# Nanobody replacements at a surface of shufflon protein B

The nanobody covered a surface of shufflon protein B from Enterobacteriaceae made up of several strands and adjoining loop residues, with aromatic side chains lying among small, polar and charged ones. All structures and binding effects described here were inferred by computation, and none was measured.

Target sequence: MLTSKEAKNNANNHSLQACQSGTWRKVGSGELQIATAQATGWRFPGATATCPTGKRVTGGGGICTSRTGYIWLTRSFPSANNSWSAACDTTEDQNGSITVYAICQ

Starting nanobody (VHH): EVQLVESGGGLVQPGGSLRLSCVGSGRISSVDSYGWYRQAPGQEPEFLARIFRDGTTYYADSVKGRFTISRDLAKSTVYLQMDYLKPEDTAVYYCNARLGRTFEQAWGQGTQVTVSS

Predicted starting complex, target first:
Amino acid sequence: MLTSKEAKNNANNHSLQACQSGTWRKVGSGELQIATAQATGWRFPGATATCPTGKRVTGGGGICTSRTGYIWLTRSFPSANNSWSAACDTTEDQNGSITVYAICQ
Amino acid sequence: EVQLVESGGGLVQPGGSLRLSCVGSGRISSVDSYGWYRQAPGQEPEFLARIFRDGTTYYADSVKGRFTISRDLAKSTVYLQMDYLKPEDTAVYYCNARLGRTFEQAWGQGTQVTVSS
């Protein structure tokens, strides 16, 4: 399991609560999970990261890499309620790679 | 989904020609370009050519002037005409379709091309 830590706030639990039906309930605090997907291809690799069953995507991104470093992210978007897609491009005749991240809750 | 089936591979002598075919089926309306790649054992796939929906083509430098990508829209078929074949062209050749929305790619099963005396 890959996790990220927020150095400032991991020790401070700043949760928001709202009252519903006379009971205070925690708001927006479900466990986050990161799904990933990878692809390699000529110039414009693209991939879709899909959340586990029962989770929805809340954000995402991608990392583009190539031999020369002249490669950049060209699209990054929620492609379904439970997935994030991203793609790269390079102007050089080379392969590129992408890792796509979907933040799932 | 998009399914791709290659055909037309085989054994050919140096200097000869082959034409590969790739028939697409399924959700092909989602495809914005088709390409050809090849792979020799133990190596990464090598890009050869790509044709976009508007007819624009692109070729790797290693095959410019020898290979020609084309298509027949009525038959949902993409072709790779290979001329002046050399032993170093020996590989498994794959058809590739790119989805226009996500740039995800579908691959065929491949067809063997062997250039040998």

Residues were numbered sequentially along each chain, without an antibody numbering scheme. At the start, the binder's CDR2 and nearby framework lay over target Trp42 and Phe44, while CDR3 reached target Phe44, Ala47, Thr48, Arg75 and neighbouring strand residues. Each candidate was made from the running best and compared with it. Every replacement was in the binder.

## 1. Phe103 to Asp

Phe103, in CDR3, packed against target Phe44, Arg75 and Ala87. Checked in silico, its replacement by Asp looked like a downgrade, and it was dropped. No reliable pose emerged. A short, charged side chain probably could not fill the ring's place, even with a target arginine nearby.

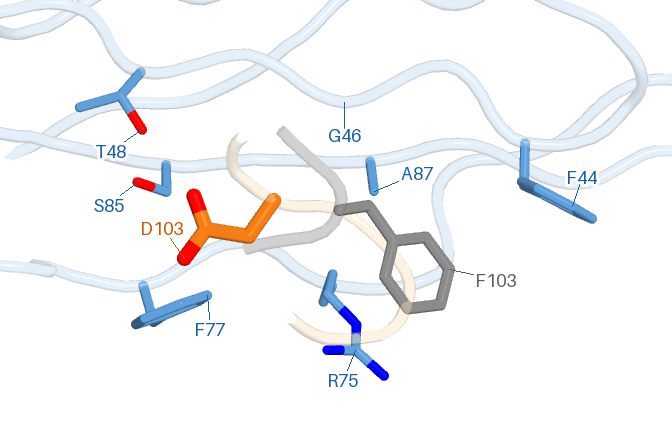
Phe103 to Asp, overlaid on the earlier pose near target Phe44, Arg75 and Ala87, with the old side chain gray, the new one orange and target residues blue. Here and below, any dashes link polar atoms that lie close in one sampled model; the text follows the consensus of the predictions, so the two can differ.

## 2. Arg50 to Trp and Tyr58 to His

In CDR2, Arg50 rested on target Phe44 and Tyr58 on target Trp42. With Trp50 and His58 in place, the binder was predicted to outbind the running best, and both were carried forward.

Trp50 lay against both target rings, while His58 stayed on Trp42 and hydrogen-bonded to target Asp93. Binder Phe52 gained packing on Trp42, and binder Tyr37 lost it. Broader aromatic contact and the new bond were both plausible contributors, but their effects could not be separated.

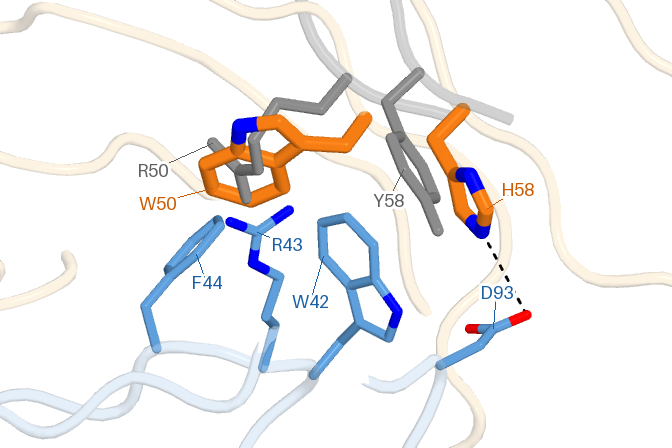
Arg50 to Trp and Tyr58 to His beside target Trp42, Phe44 and Asp93.

## 3. Arg101 to Asn and Gln105 to Glu

In CDR3, Arg101 packed on target Phe77 and Ser79, hydrogen-bonded to the Ser79 backbone, and used its own backbone to bond to target Arg75. Gln105 only grazed target Phe44 and Pro45. The predicted effect of Asn101 and Glu105 on binding was strongly negative, and neither was kept. The complex could not be modelled with confidence. Asn may have lacked arginine's reach, although the new charge at 105 could also have been responsible.

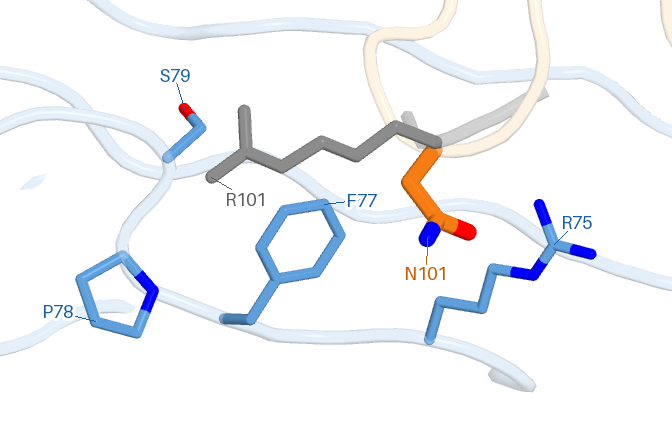
Arg101 to Asn near target Arg75, Phe77 and Ser79.

## 4. Arg98 to His and Glu104 to Asp

Also in CDR3, Arg98 lay against target Phe44, and Glu104 packed on and hydrogen-bonded to target Thr48. In silico, the pair His98 and Asp104 looked like a major downgrade and was discarded. Its placement on the target was uncertain. Both side chains had become shorter, and this candidate alone could not show which change mattered.

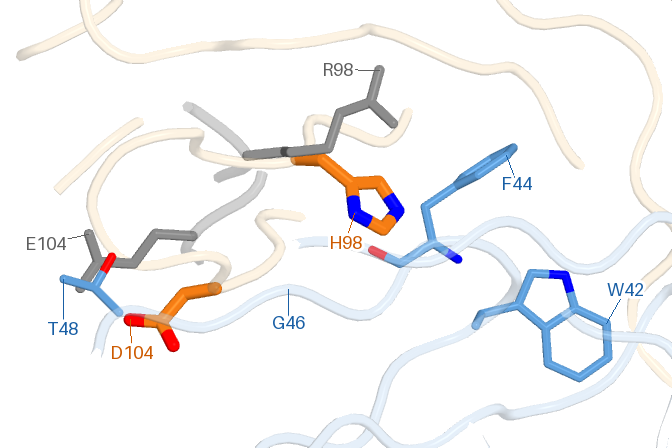
Arg98 to His and Glu104 to Asp near target Phe44 and Thr48.

## 5. Arg101 to Leu and Phe103 to Pro

Arg101 contacted target Arg75, Phe77 and Ser79, while Phe103 sat against target Phe44, Arg75 and Ala87. With Leu101 and Pro103, the binder was predicted to fall far short of the running best, which stayed unchanged. No dependable pose was found. Leu lacks side-chain hydrogen-bonding groups, and Pro removes the aromatic ring and constrains the backbone, so either could have unsettled CDR3.

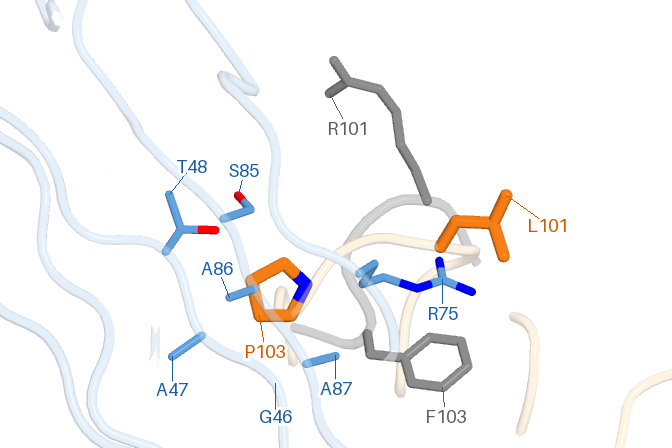
Arg101 to Leu and Phe103 to Pro, overlaid on the earlier pose near target Thr48, Arg75 and Ala87.

## 6. His58 to Arg

His58 packed on target Trp42 and hydrogen-bonded to target Asp93. The computed effect of Arg on binding was positive, and this candidate became the running best. Arg58 kept the packing but lost the hydrogen bond. Arginine can lie favorably against a tryptophan ring, but the contacts did not clearly explain the gain.

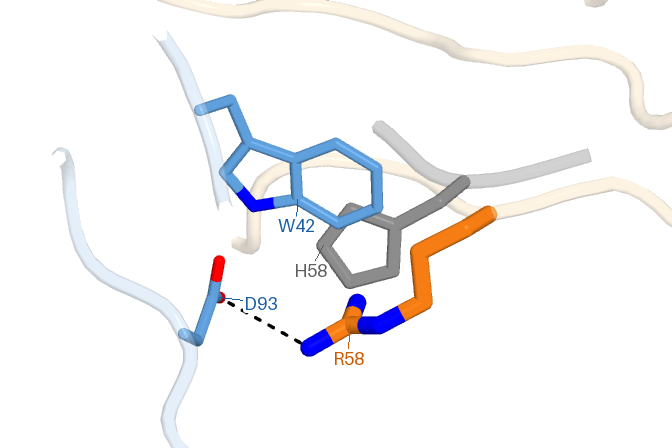
His58 to Arg beside target Trp42 and Asp93.

## 7. Phe103 to Trp

Phe103 occupied the space bounded by target Phe44, Arg75 and Ala87. Assessed computationally, Trp looked like a severe downgrade, so Phe stayed. The candidate had no well-defined pose. Trp preserved aromatic character, but its fused rings were probably too bulky for the site.

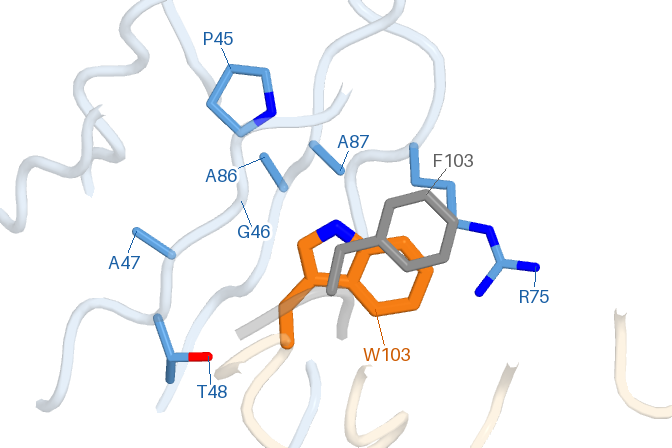
Phe103 to Trp near target Gly46, Arg75 and Ala87.

## 8. Glu104 to Tyr

Glu104 packed on target Ala47 and Thr48 and hydrogen-bonded to the latter. With Tyr in its place, the binder was expected to bind much less well than the running best, and the replacement was rejected. No trustworthy pose resulted. A large ring probably could not reproduce the carboxylate's close polar contact with this strand.

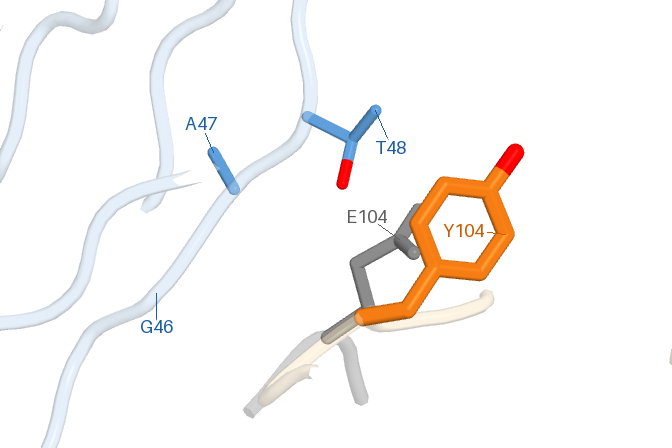
Glu104 to Tyr near target Ala47 and Thr48.

## 9. Glu104 to Asp

Glu104 again began against target Ala47 and Thr48, with its hydrogen bond to Thr48. The modelled effect of Asp on binding was positive, and it was carried forward.

Asp104 packed on Ala47, kept the bond to Thr48 and added one to that residue's backbone. The shorter side chain apparently positioned the same acidic group better. This made His58-independent damage from His98 the likelier explanation for candidate 4, though the two candidates also differed at position 58.

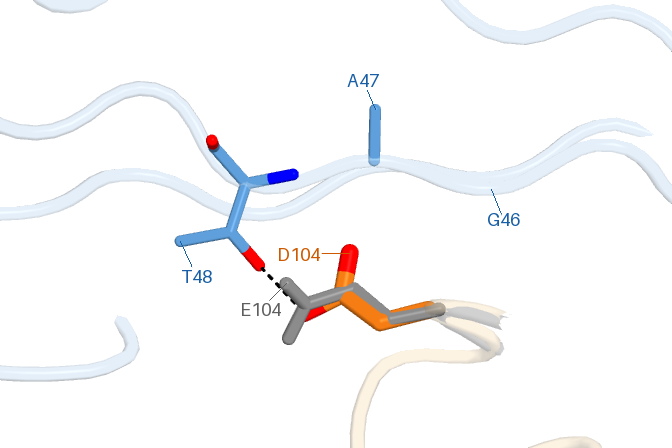
Glu104 to Asp beside target Gly46, Ala47 and Thr48.

## 10. Phe103 to Asn

The Phe103 ring still met target Phe44, Arg75 and Ala87. Checked in silico, Asn looked like a large step down and was not retained. Its pose was unresolved. Because Asn is neutral, the earlier result with Asp probably reflected loss of the ring and not merely added charge.

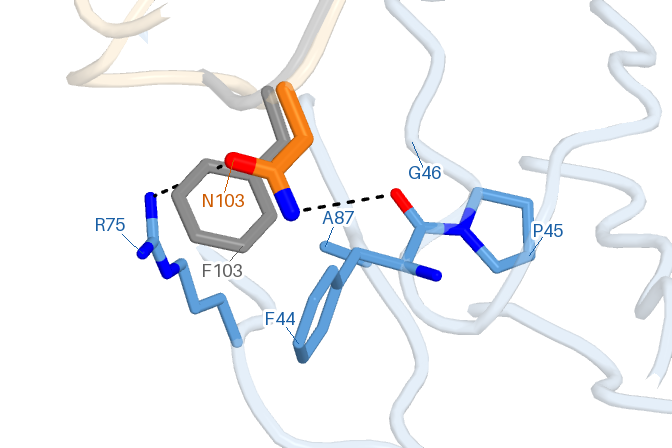
Phe103 to Asn near target Phe44, Arg75 and Ala87.

## 11. Phe103 to Leu

Phe103 supplied a flat, nonpolar surface to target Phe44, Arg75 and Ala87. With Leu there, the binder was predicted to trail the running best by a wide margin, and Phe remained. No convincing complex was obtained. Hydrophobicity alone appeared insufficient, perhaps because a branched side chain could not match a ring's fit against Phe44 and Arg75.

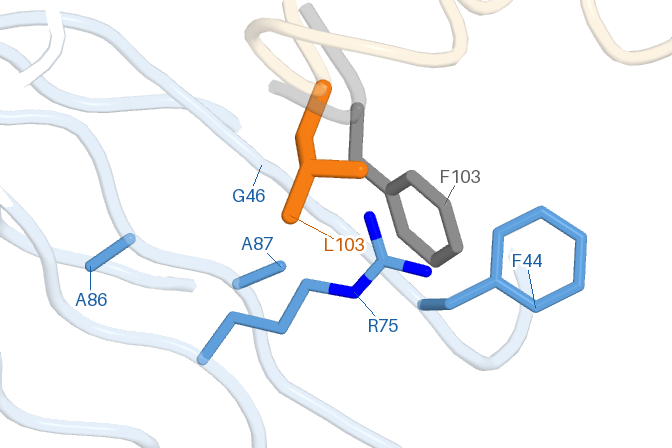
Phe103 to Leu near target Phe44, Arg75 and Ala87.

## 12. Gln105 to Asp

In the running best, Gln105 now hydrogen-bonded to the backbone of target Phe44. The computed effect of Asp on binding was sharply negative, so Gln was kept. The binder could not be placed reliably. Asp is shorter and lacks an amide hydrogen-bond donor. Glu, present in candidate 3, also lacks that donor, consistent with a preference for the neutral amide.

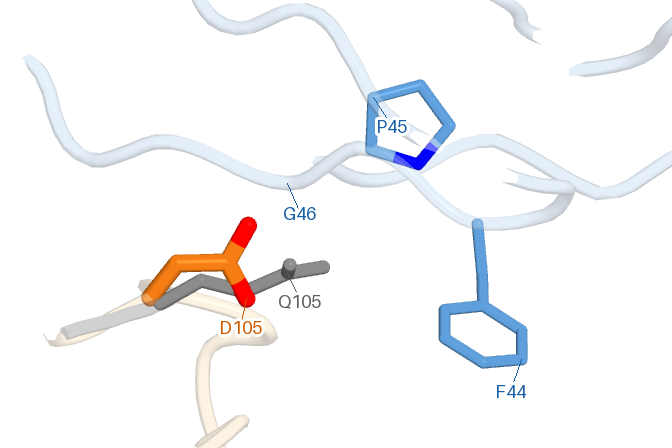
Gln105 to Asp, overlaid on the earlier pose near target Phe44, Pro45 and Gly46.

## 13. Arg98 to Ser

Arg98 packed against the ring of target Phe44. In the calculations, Ser looked like a substantial downgrade and was set aside. No credible pose remained. Ser was probably too short to reach Phe44, and it lacked the positive charge that can interact with an aromatic face.

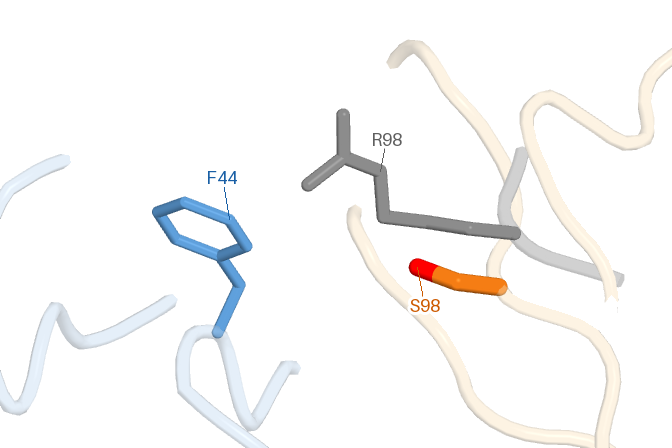
Arg98 to Ser near target Phe44.

## 14. Arg101 to Ile and Thr102 to Gln

Arg101 engaged target Arg75, Phe77 and Ser79, and its CDR3 neighbour Thr102 rested on target Ser85. With Ile101 and Gln102, the binder was predicted to be far weaker than the running best, and both were dropped. The pose was again uncertain. Every candidate lacking Arg101 had fared poorly, suggesting that its long, polar side chain mattered, but each had also carried another replacement.

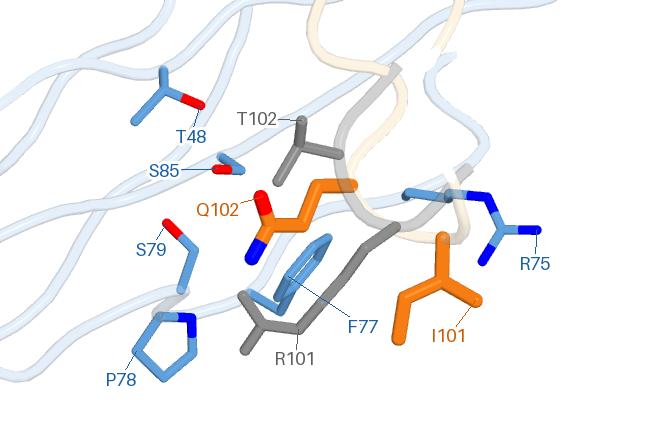
Arg101 to Ile and Thr102 to Gln near target Phe77, Ser79 and Ser85.

## 15. Arg98 to Gln and Phe103 to Leu

Arg98 and Phe103 both touched target Phe44, and Phe103 also met target Arg75 and Ala87. The predicted effect of Gln98 and Leu103 on binding was heavily negative, leaving the running best unchanged. The model gave no secure placement. Leu103 alone had produced a comparable result, so little could be learned about Gln98.

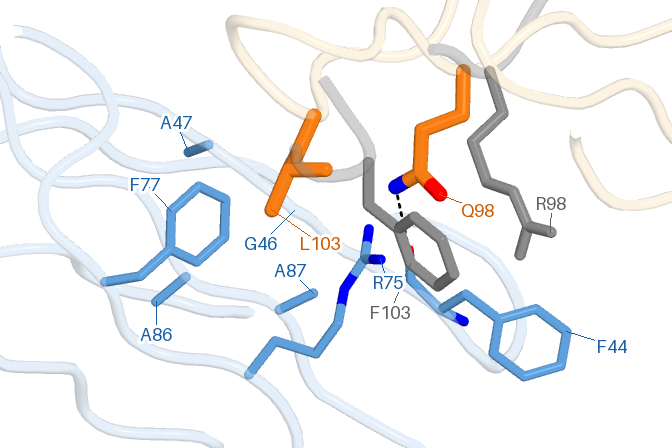
Arg98 to Gln and Phe103 to Leu near target Phe44, Arg75 and Ala87.

## 16. Arg58 to His and Phe103 to Tyr

Arg58 packed on target Trp42 but lay close to the similarly charged target Arg43. Phe103 contacted target Phe44, Arg75 and Ala87. Checked in silico, His58 with Tyr103 looked like an upgrade, and the pair became the running best.

Tyr103 preserved the ring's packing and added a hydrogen bond to Arg75. His58 remained on Trp42, regained its bond to target Asp93 and removed the close pairing of positive charges. Arg had been favored over His in candidate 6, which hinted at a contribution from Tyr103, but Tyr was never tested alone.

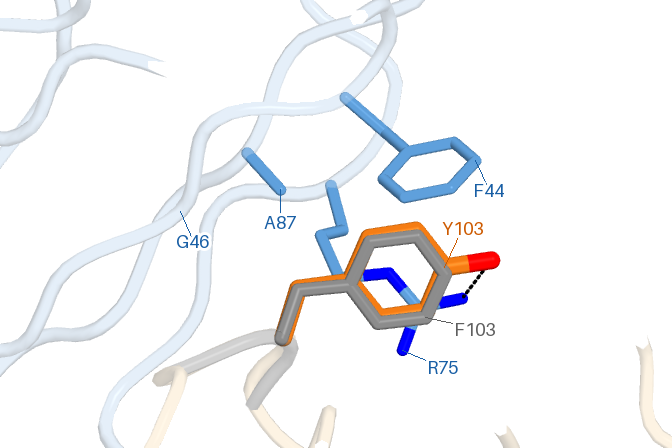
Phe103 to Tyr beside target Phe44, Arg75 and Ala87.

## 17. Tyr103 to Trp

Tyr103 packed on target Phe44, Arg75 and Ala87 and hydrogen-bonded to Arg75. With Trp in place, the binder was predicted to perform far below the running best, and Tyr was retained. The pose shifted, leaving Trp103 in only glancing contact with target Thr74, and binder Arg101 lost its packing on target Phe77. As in candidate 7, the larger ring system probably did not fit.

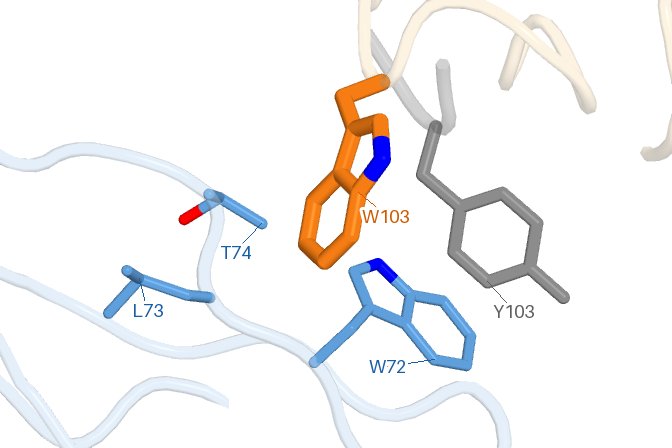
Tyr103 to Trp near target Trp72, Leu73 and Thr74, with the old binder overlaid on the new pose.

## 18. Arg98 to Met

Arg98 still lay on target Phe44. The modelled effect of Met on binding was strongly negative, and Arg stayed. No pose could be assigned with confidence. Met offered length and a nonpolar surface, so arginine's charged, planar tip was probably important, either against Phe44 or in shaping CDR3.

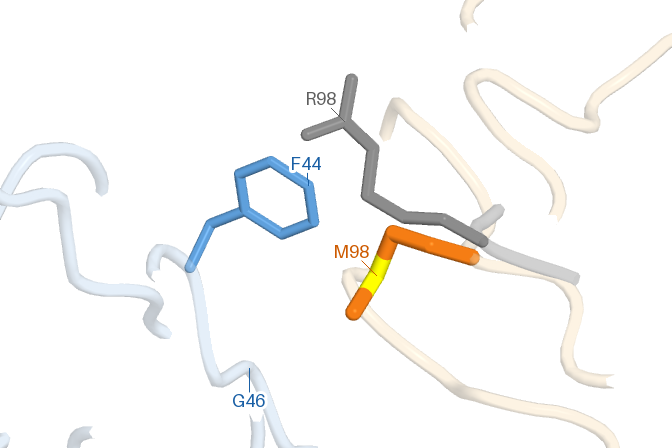
Arg98 to Met, overlaid on the earlier pose near target Phe44 and Gly46.

## The best design and the target's preferences

Candidate 16 was the best overall. It differed from the start by Arg50 to Trp, Tyr58 to His, Phe103 to Tyr and Glu104 to Asp. It was predicted to bind far better than the starting nanobody, and its interface was modelled with confidence.

Final sequence: EVQLVESGGGLVQPGGSLRLSCVGSGRISSVDSYGWYRQAPGQEPEFLAWIFRDGTTHYADSVKGRFTISRDLAKSTVYLQMDYLKPEDTAVYYCNARLGRTYDQAWGQGTQVTVSS

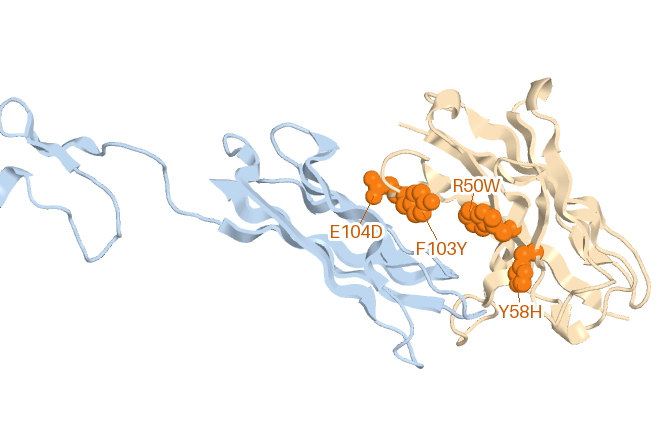
The whole final complex, with the target pale blue, the binder pale orange and side chains that differ from the start as orange spheres.

The predictions favored aromatic cover for target Trp42 and Phe44, provided by binder Phe47, Trp50 and Phe52, with binder Tyr37 bonding to the Trp42 backbone. At binder position 58, both His and Arg packed on Trp42, and His also bonded to target Asp93.

In CDR3, the predictions favored a six-membered aromatic ring at 103, either Phe or a Tyr able to bond to target Arg75. They also favored a short acid at 104 for target Thr48, Arg98 against target Phe44, and Gln105 for the Phe44 backbone. Arg101, reaching target Phe77 and Ser79, appeared worth preserving, though that evidence came only from paired replacements. The changes to avoid, according to the predictions, were Trp or non-aromatic residues at 103, a bulky ring at 104, an acid at 105 and loss of the arginine at 98.